# Reading an Interface Residue by Residue: A Minibinder on Hydrogenase Maturation Protease

Target, a bacterial hydrogenase maturation protease (possibly one domain of it): MERNGTQQGKIVLGLGNTLRGDDGIGIAATAELAKKFAGRAEFVCTEEMGFALLDYLSGYEEALIIDSICTTGGEAGEIHRFSLEDFPPRANGSAHYLGLPEAAQLAREMRIPFPANVHILGIEISQPFDISPSLSPELKEKLPAILENLESLLRELL

Binder, a 93-residue minibinder and the first reference: MSAYELALEMEKELKEEMTPEAFEKFKKEHLDPLLKLLSKGKDTDSKEVLKAFIGMSKALKHLFSDESNFKGSRDKAIEIQVKYFIPIHKELQ

Predicted starting complex, target first:
């Protein structure tokens, strides 16, 4: 994967922590979507967060970030769509894109290549702090529907 | 406040979020080199400062992968880091 400051198309970046139960859903979903959309974008997963995400995003024209989100009253498996300028309030879950709007601002000011469009797809989870190597039974059962919805969104966005 | 003084304030806040052992390792490997860069004042290379902040973010994930290394939360430590980057960058301009 070439990340040398030259924008080269689209990246789908899956974020999460695979040892924290449902907090791994962004990585799990991205890995599954990569099988179907190979060649349409660069598919990458990482457990890195914060300013480290600049290393993944620099050099692409557009980015789609797939991550977990925990909101008040949200239903597990619900997909939220937002941008860097329209960030939702963080719930008690870990938000792996923390600091990304600030990183984008600084990349612009320092003339570091950064995607012109960033779409964020947050998959609702109920238990962001669970310590487990696998998804909850609830999220596993919903995964096929989650993936169908994500596939439709990717066909629109890619 | 100067970029150097802002980095010292960031250091104080980060110290409150880590165990003493984790903080001393993080300080030696990441904060002290950042302070050395910033000691050049307006001659400081902003791209090297950004590289240092990227390294600190990676270090918070890799070196302290276990929350037992934090008195607070890992998210709070990253929030502190984010809070100070723009003010530090502005002082270098």
């Amino acid at each position: 994967m070439e990340r040398n400051g030259t924008q080269q198309g689209k990246i789908v970046l899956g974020l999460g922590n695979t040892l924290r139960g449902d907090d791994g859903i962004g990585i799990a979903a991205t890995a599954e979507l990569a099988k179907k959309f190979a060649g349409r974008a660069e598919f990458v997963c990482t457990e890195e967060m914060g300013f480290a995400l600049l290393d993944y995003l620099s050099g692409y024209e557009e980015a789609l970030i797939i991550d977990s989100i925990c909101t008040t009253g949200g239903e597990a498996g619900e997909i939220h769509r937002f941008s860097l300028e329209d960030f939702p309030p963080r719930a008690n879950g870990s938000a792996h894109y923390l600091g990304l709007p600030e990183a984008a601002q600084l990349a612009r000011e320092m003339r570091i290549p950064f995607p012109a469009n960033v779409h964020i797809l947050g998959i609702e989870i109920s238990q962001p702090f669970d310590i487990s190597p696998s998804l909850s039974p609830e999220l596993k059962e919903k995964l096929p529907a989650i993936l169908e919805n994500l596939e439709s969104l990717l066909r629109e966005l890619l | 406040m100067s970029a150097y003084e802002l980095a010292l304030e960031m250091e104080k806040e980060l110290k409150e979020e880590m165990t003493p052992e984790a903080f001393e390792k993080f300080k030696k490997e990441h904060l002290d080199p950042l302070l050395k860069l910033l000691s050049k004042g307006k001659d400081t290379d902003s791209k090297e400062v950004l590289k240092a902040f990227i390294g600190m973010s990676k270090a918070l994930k890799h070196l302290f992968s276990d929350e037992s290394n934090f008195k607070g939360s890992r998210d709070k430590a990253i929030e502190i880091q984010v809070k100070y980057f723009i003010p530090i960058h502005k002082e270098l301009q």

Where does the binder sit? It lies against target helices carrying F51, A52, L54, D55, E102, Q105, L106, E109 and M110, and against loops that include R20, E47 to G50, R90, S94, L98, G99 and I112. This surface mixes greasy patches with acidic residues and a few arginines.

Two binder helices do most of the work. On helix 3, L50, F53 and I54 meet nonpolar target residues, while S57, K58 and K61 make polar contacts. On helix 4, I78, V82, F85 and I86 supply more nonpolar surface. Between the helices, E67 pairs with target R20.

The structures and binding effects described here are all computed predictions; none has been measured.

Each mutant below is compared with the reference, the best design so far. Try answering each question before reading on.

## 1. K61T

Binder K61, on helix 3, forms a salt bridge with target E47 and also touches E48. What happens if a short, uncharged threonine takes its place?

Prediction: the mutant is a better predicted binder, and T61 joins the reference. The salt bridge is gone, and T61 rests against E48 alone. Elsewhere, binder S57 gains contact with target A52, and binder R74 no longer sits close to the like-charged R20. These contacts don't fully explain the gain, but they show that a salt bridge can be given up without a predicted loss.

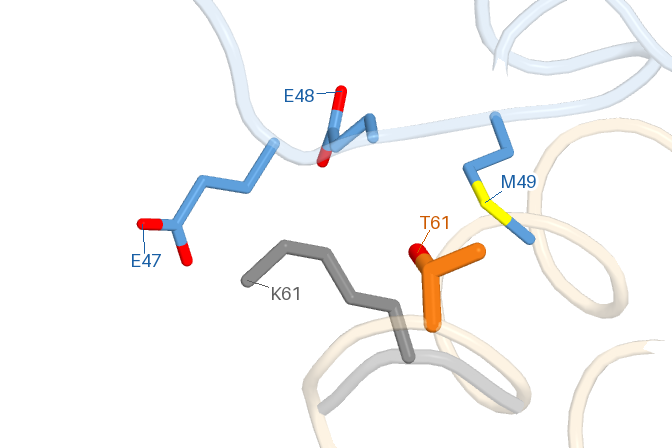
Close-up of K61T, with the old side chain in gray, the new one in orange and target residues E47, E48 and M49 in blue. In every panel, a dashed line is a polar contact in that particular model; the description keeps to bonds found in a majority of the models.

## 2. K47E/V82E

Two mutations come together: K47E near the start of helix 3, and V82E in the middle of helix 4. Can this interface take two new negative charges?

Prediction: the pair is strongly deleterious, and the reference stands. K47 only grazes target M110, whereas V82 sits against F51, G99 and E102. With both glutamates in place, the model finds no reliable placement for the binder. A likely reason is that E82 brings a negative charge towards target E102, though the pair doesn't show how much each mutation costs.

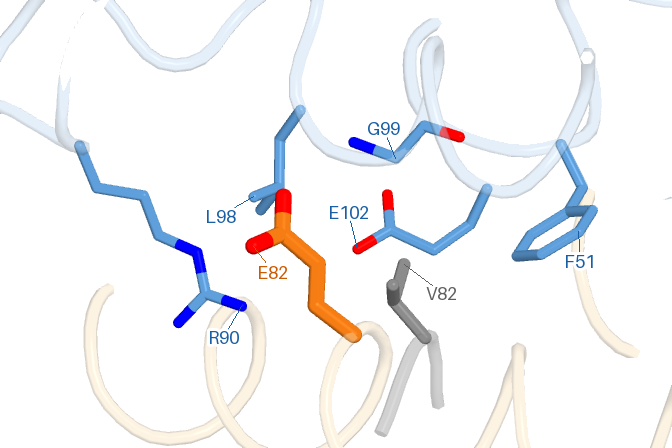
Close-up of V82E, laid onto the earlier design's pose, with target residues F51, R90, L98, G99 and E102.

## 3. K47E/V82F

K47E returns, now joined by V82F. Does a large aromatic side chain serve better than a charged one at position 82?

Prediction: this mutant also ranks far lower, so the reference is unchanged. F82 keeps G99 and E102 and gains target L98, but gives up F51. Nearby, binder I78 loses M49 and E79 loses L98. Phenylalanine's extra bulk may disturb its neighbors, but K47E is present here too and could share the blame.

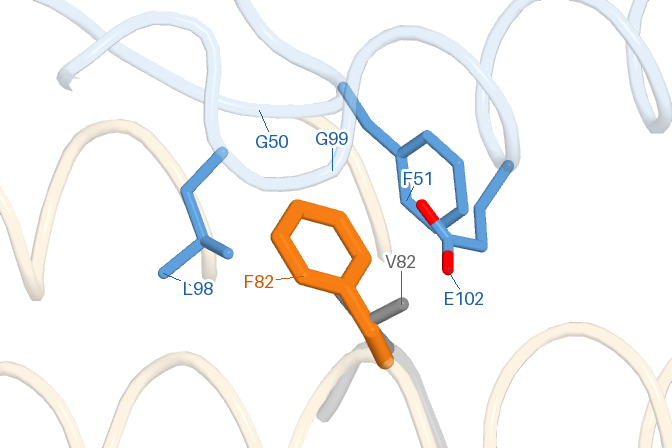
Close-up of V82F, with target residues G50, F51, L98, G99 and E102.

## 4. K47R

Now position 47 changes alone, from one positively charged residue to another. Does swapping lysine for arginine matter?

Prediction: the mutation is neutral, and the reference keeps K47. R47 makes fuller contact with target M110 than the lysine did, yet the ranking hardly moves. The likely reason is that charge and general character are preserved at a spot that contributes little.

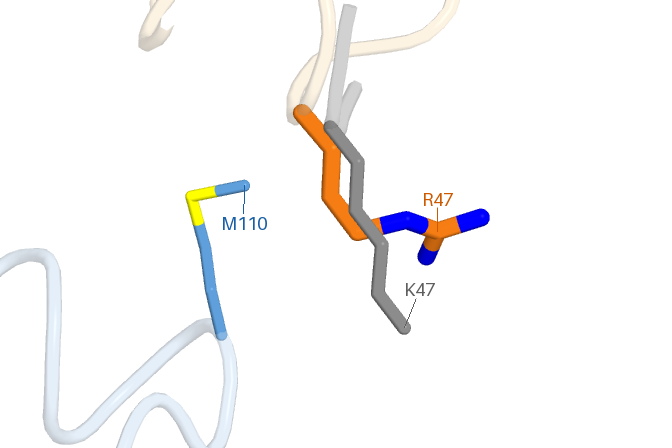
Close-up of K47R, with target residue M110.

## 5. T61M

The reference now has threonine at 61, beside target E48. Would a longer, greasy methionine do better?

Prediction: the mutant is a poorer predicted binder, and T61 stays. M61 reaches target M49 but leaves E48, and binder S57 loses its contact with A52. One inference is that a nonpolar side chain suits this acidic corner less well than a small polar one, even though it finds a greasy partner.

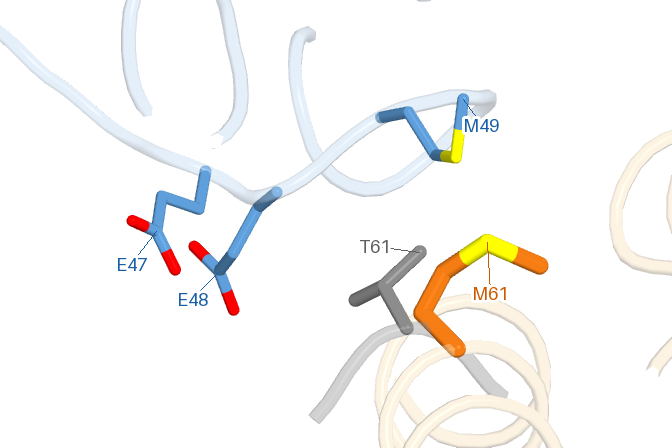
Close-up of T61M, with target residues E47, E48 and M49.

## 6. S57P/E67D

Here S57P, on helix 3, is combined with E67D, in the loop between the helices. Can the interface absorb both?

Prediction: the pair is deleterious, and neither mutation is kept. S57's side chain hydrogen-bonds to the backbone of target F51, and the residue also touches F51 and A52. P57 keeps only A52, since proline has no hydroxyl to offer. Meanwhile D67, one carbon shorter than glutamate, loses the salt bridge with R20. Either loss could matter, and the pair cannot separate them.

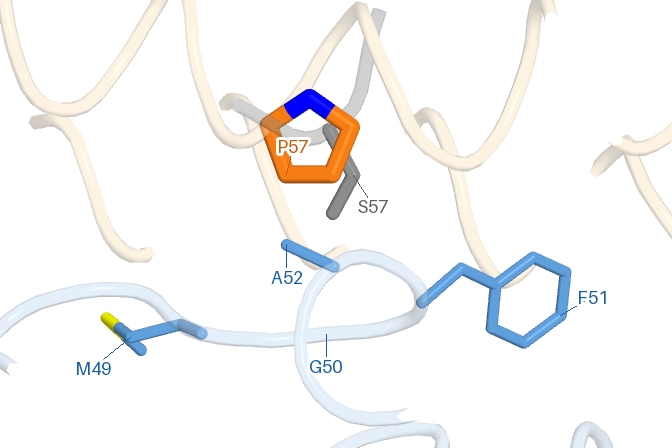
Close-up of S57P, with target residues M49, G50, F51 and A52.

## 7. L50I/I78R

L50I reshapes a greasy side chain on helix 3, while I78R puts a positive charge on helix 4. Is either change tolerable in company with the other?

Prediction: together they rank far lower, and the reference holds. L50 rests on target M110 and I112, and I78 on M49 and L98. The mutant has no dependable predicted pose. Placing a charge where I78 met two nonpolar residues is a plausible cause, but L50I isn't cleared.

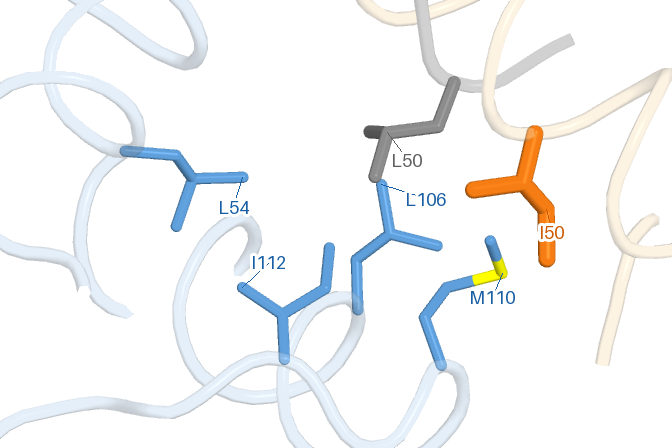
Close-up of L50I, with target residues L54, L106, M110 and I112.

## 8. L50F/E79Y

Position 50 changes again, this time to phenylalanine, alongside E79Y on helix 4. Does more aromatic surface help?

Prediction: no, this is a much poorer predicted binder, and the reference remains. L50 had touched M110 and I112, and E79 had touched L98. Neither new contact can be read, because the model doesn't settle on a trustworthy pose. Both new side chains are bulkier, which may be hard to fit, but the cost can't be assigned to one of them.

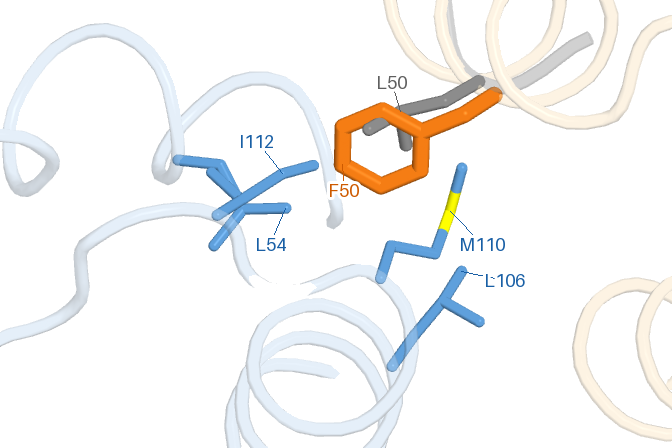
Close-up of L50F, with target residues L54, L106, M110 and I112.

## 9. V82L

Leucine is only slightly larger than valine and just as greasy. Is V82L, made alone, a safe exchange?

Prediction: it is deleterious, though not drastically so, and V82 stays. L82 keeps target F51 and G99, gains L98 and loses E102. Greasiness is preserved, so the likelier issue is size: this spot seems to favor the compact valine.

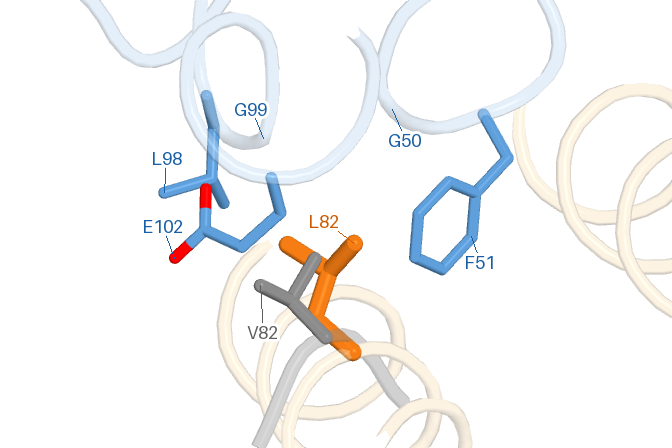
Close-up of V82L, with target residues G50, F51, L98, G99 and E102.

## 10. E67A/D75P

E67A removes a charged side chain from the loop, and D75P places a proline in helix 4. What does the pair do?

Prediction: the mutant ranks lower, and the reference is retained. A67 merely brushes R20, so the salt bridge is lost. D75 had only light contacts with M49, A95, L98 and F129, and P75 has light ones with G93 and L98. Proline also tends to disrupt helices, so both mutations are plausible contributors.

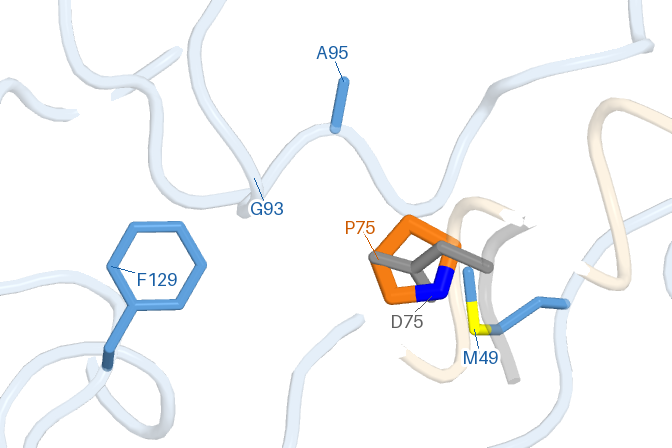
Close-up of D75P, with target residues M49, G93, A95 and F129.

## 11. S57K

Several acidic residues line this part of the target. Would a lysine at position 57, with no other change, profit from them?

Prediction: the mutation is strongly deleterious, and S57 is kept. Serine's hydrogen bond to the backbone of F51, and its contacts with F51 and A52, give way to a model without a reliable pose. Lysine is probably too long and too charged for a place where a small hydroxyl fits.

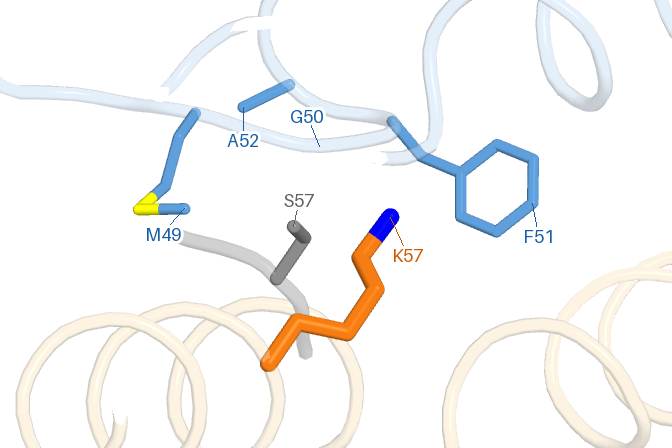
Close-up of S57K, with target residues M49, G50, F51 and A52.

## 12. K58L/F85W

K58L removes a positive charge from helix 3, and F85W enlarges an aromatic residue on helix 4. Which matters more, or can we tell?

Prediction: the pair is a far poorer predicted binder, so the reference stays put, and we cannot tell. K58 forms a salt bridge with target D55 and touches E48 and A52; F85 rests on F51 and L106. No confident placement survives. Leucine cannot answer D55's charge, which is a reasonable partial explanation.

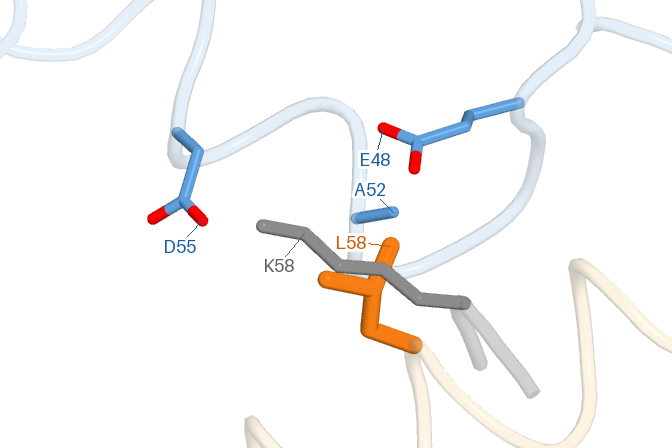
Close-up of K58L, laid onto the earlier design's pose, with target residues E48, A52 and D55.

## 13. F70Y/D75E

F70Y adds a hydroxyl in the loop, at a residue with no steady target contact. D75E lengthens an acidic side chain on helix 4. Can such modest mutations register?

Prediction: they do, as the mutant ranks higher, and Y70 and E75 both enter the reference. Y70 still has no steady target contact. E75 exchanges the light touches of D75 for a firmer contact with target S94. Its longer reach may help, but the two mutations were never separated, so neither earns the credit alone.

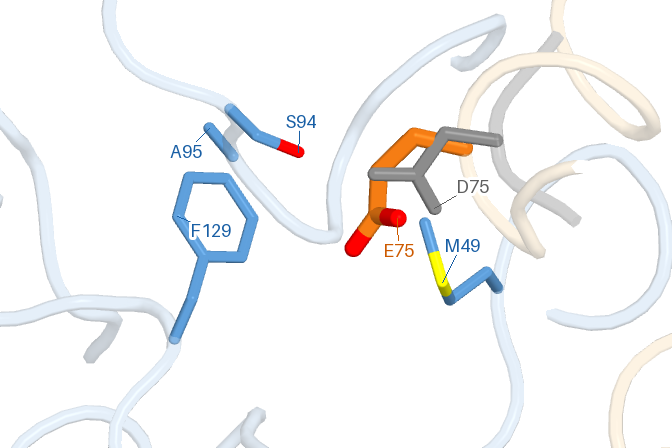
Close-up of D75E, with target residues M49, S94, A95 and F129.

## 14. K47R

The reference has changed, so an earlier question can be asked again. Does K47R behave differently beside Y70 and E75?

Prediction: it makes no real difference, and K47 remains. As before, R47 contacts target M110 more fully than lysine does, without a gain in ranking. Position 47 again appears indifferent to which positive residue it holds.

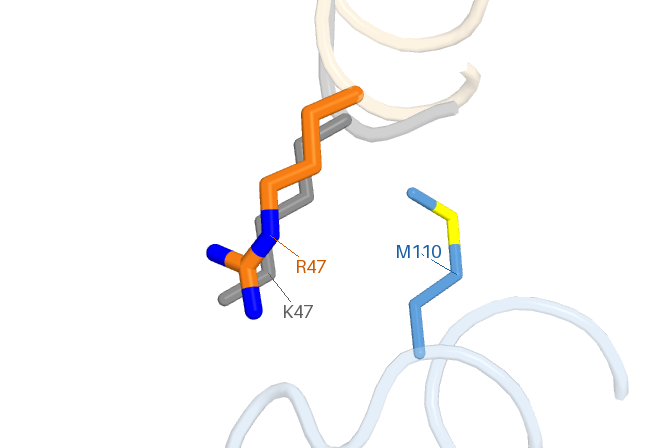
Close-up of K47R in the updated reference, with target residue M110.

## 15. K58E/E75P

K58E reverses a charge on helix 3, while E75P replaces the newly adopted glutamate on helix 4. What should we expect?

Prediction: the mutant is strongly deleterious, and the reference is untouched. K58 had paired with D55 and touched E48 and A52, and E75 had rested on S94. The model now gives no dependable pose. A glutamate facing D55 and E48 would meet like charges, a likely source of trouble, though the proline may add its own cost.

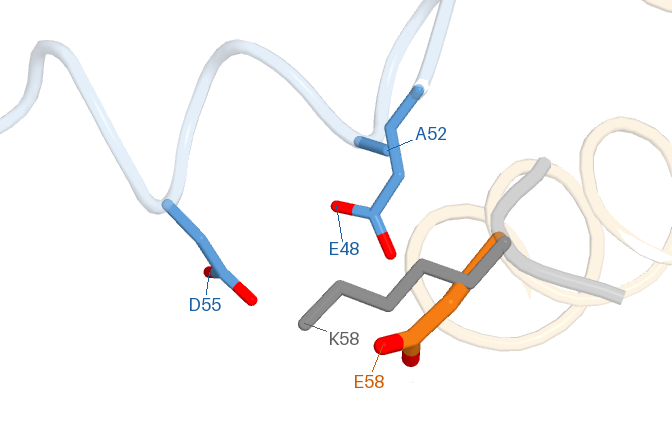
Close-up of K58E, laid onto the earlier design's pose, with target residues E48, A52 and D55.

## 16. S57E/I78M

S57E tests a negative charge on helix 3, and I78M swaps one greasy side chain for a more flexible one on helix 4. Does the combination hold?

Prediction: it ranks far lower, and the reference continues. S57's hydrogen bond to the backbone of F51 and I78's contacts with M49 and L98 are no longer seen in a reliable pose. A long, charged residue at 57 is a likely problem, as it was with lysine, but I78M can't be judged from this pair.

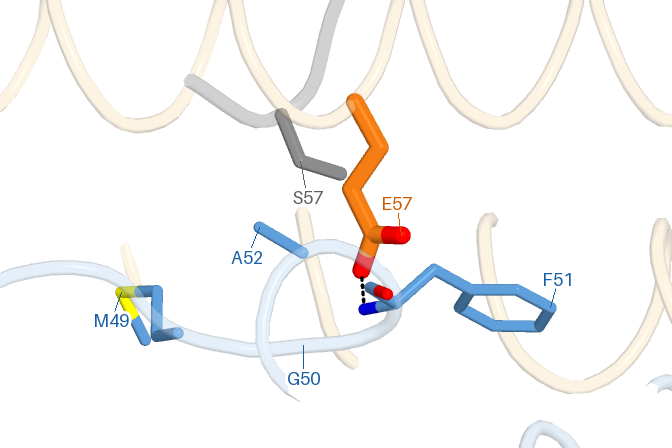
Close-up of S57E, with target residues M49, G50, F51 and A52.

## 17. A77I/I78M

I78M reappears, now next to A77I, at a helix 4 position with no steady target contact. Does the new partner change the answer?

Prediction: the mutant is a better predicted binder, and I77 and M78 become part of the reference. M78 keeps both M49 and L98, while I77 still has no steady target contact. Elsewhere, binder F53 gains L106, and L60 and F64 gain M49; in exchange, L50 loses L54, I54 loses F51 and T61 loses E48. The interface shifts, but the contacts don't show which mutation is responsible.

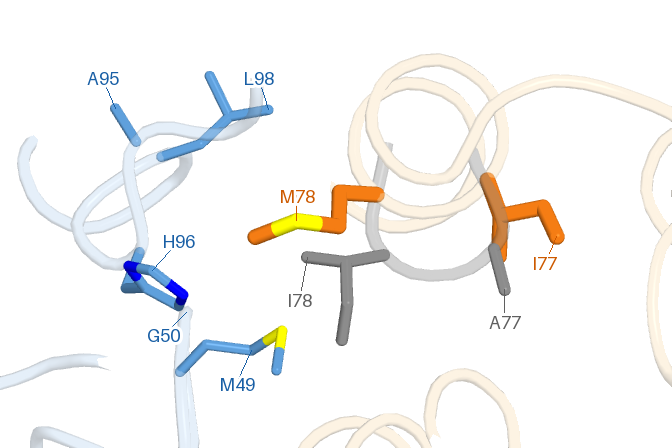
Close-up of I78M and A77I, with target residues M49, G50, A95, H96 and L98.

## 18. I54T/E79L

I54T makes a greasy helix 3 position smaller and more polar, while E79L makes a charged helix 4 position greasy. Do they balance out?

Prediction: they don't; the pair is strongly deleterious, and the reference is kept. Binder I54 rests on target L54, whereas T54 only skims F51, A52 and D55. L79 does gain firmer contact with L98, but F53 loses L106, L60 loses M49 and M78 loses L98. Losing greasy surface at 54 is a plausible cause, with E79L's share unknown.

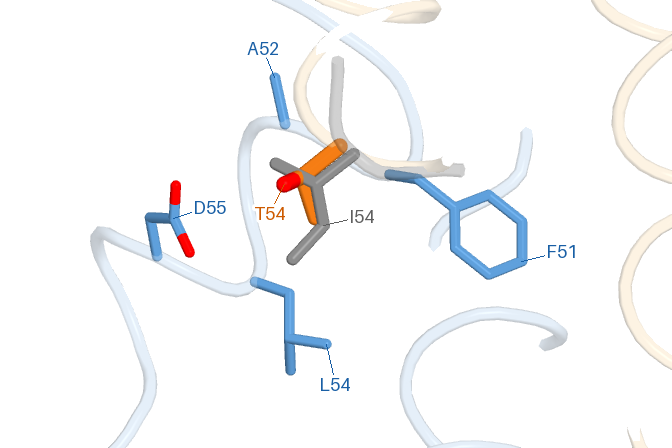
Close-up of I54T, with target residues F51, A52, L54 and D55.

## The best design

The overall best is the A77I/I78M mutant, which carries K61T/F70Y/D75E/A77I/I78M relative to the start. It ranks far higher than the starting design in predicted binding, and its modelled interface is confident. In this model, T61 hydrogen-bonds to the backbone of target E47, and E75 forms a salt bridge with R90.

Final binder: MSAYELALEMEKELKEEMTPEAFEKFKKEHLDPLLKLLSKGKDTDSKEVLKAFIGMSKALTHLFSDESNYKGSREKIMEIQVKYFIPIHKELQ

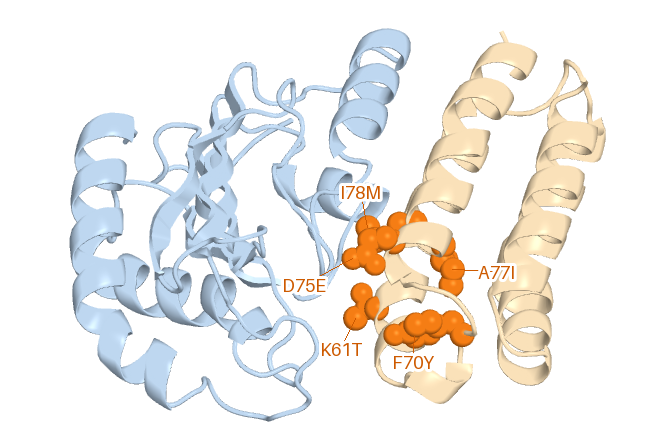
The whole final complex, with the target in pale blue, the binder in pale orange and the side chains that differ from the start as orange spheres.

## What this target wants from a binder

The predictions favor a greasy core with well-placed polar contacts around it. On helix 3, L50, F53 and I54 face nonpolar target residues such as L54, L106 and M110. Every replacement tried at 50 or 54 ranked far lower, though always alongside another mutation. On helix 4, V82 should stay compact: leucine alone is predicted to be worse, and phenylalanine and glutamate both sat in failing pairs. Position 78 favors a nonpolar side chain; methionine works beside I77, while arginine appeared only in a poor pair.

Position 57 calls for a small side chain that can hydrogen-bond to the backbone of F51. Lysine alone is strongly disfavored, and the pairs with proline or glutamate fared poorly too. Position 58 favors a positive charge facing D55, with the caution that its replacements were never tested alone. At 61, threonine is preferred to both lysine and methionine. At 67, glutamate's salt bridge with R20 looks worth keeping, and at 75 glutamate looks suitable where proline does not, though these mutations too were tested only in pairs.

What should be avoided? The predictions warn against charge within the greasy patches, negative charge facing the target's acidic residues, and extra bulk where the fit is close. They also suggest that a new contact is not a gain in itself: R47, M61 and L82 all found one, and none ranked higher.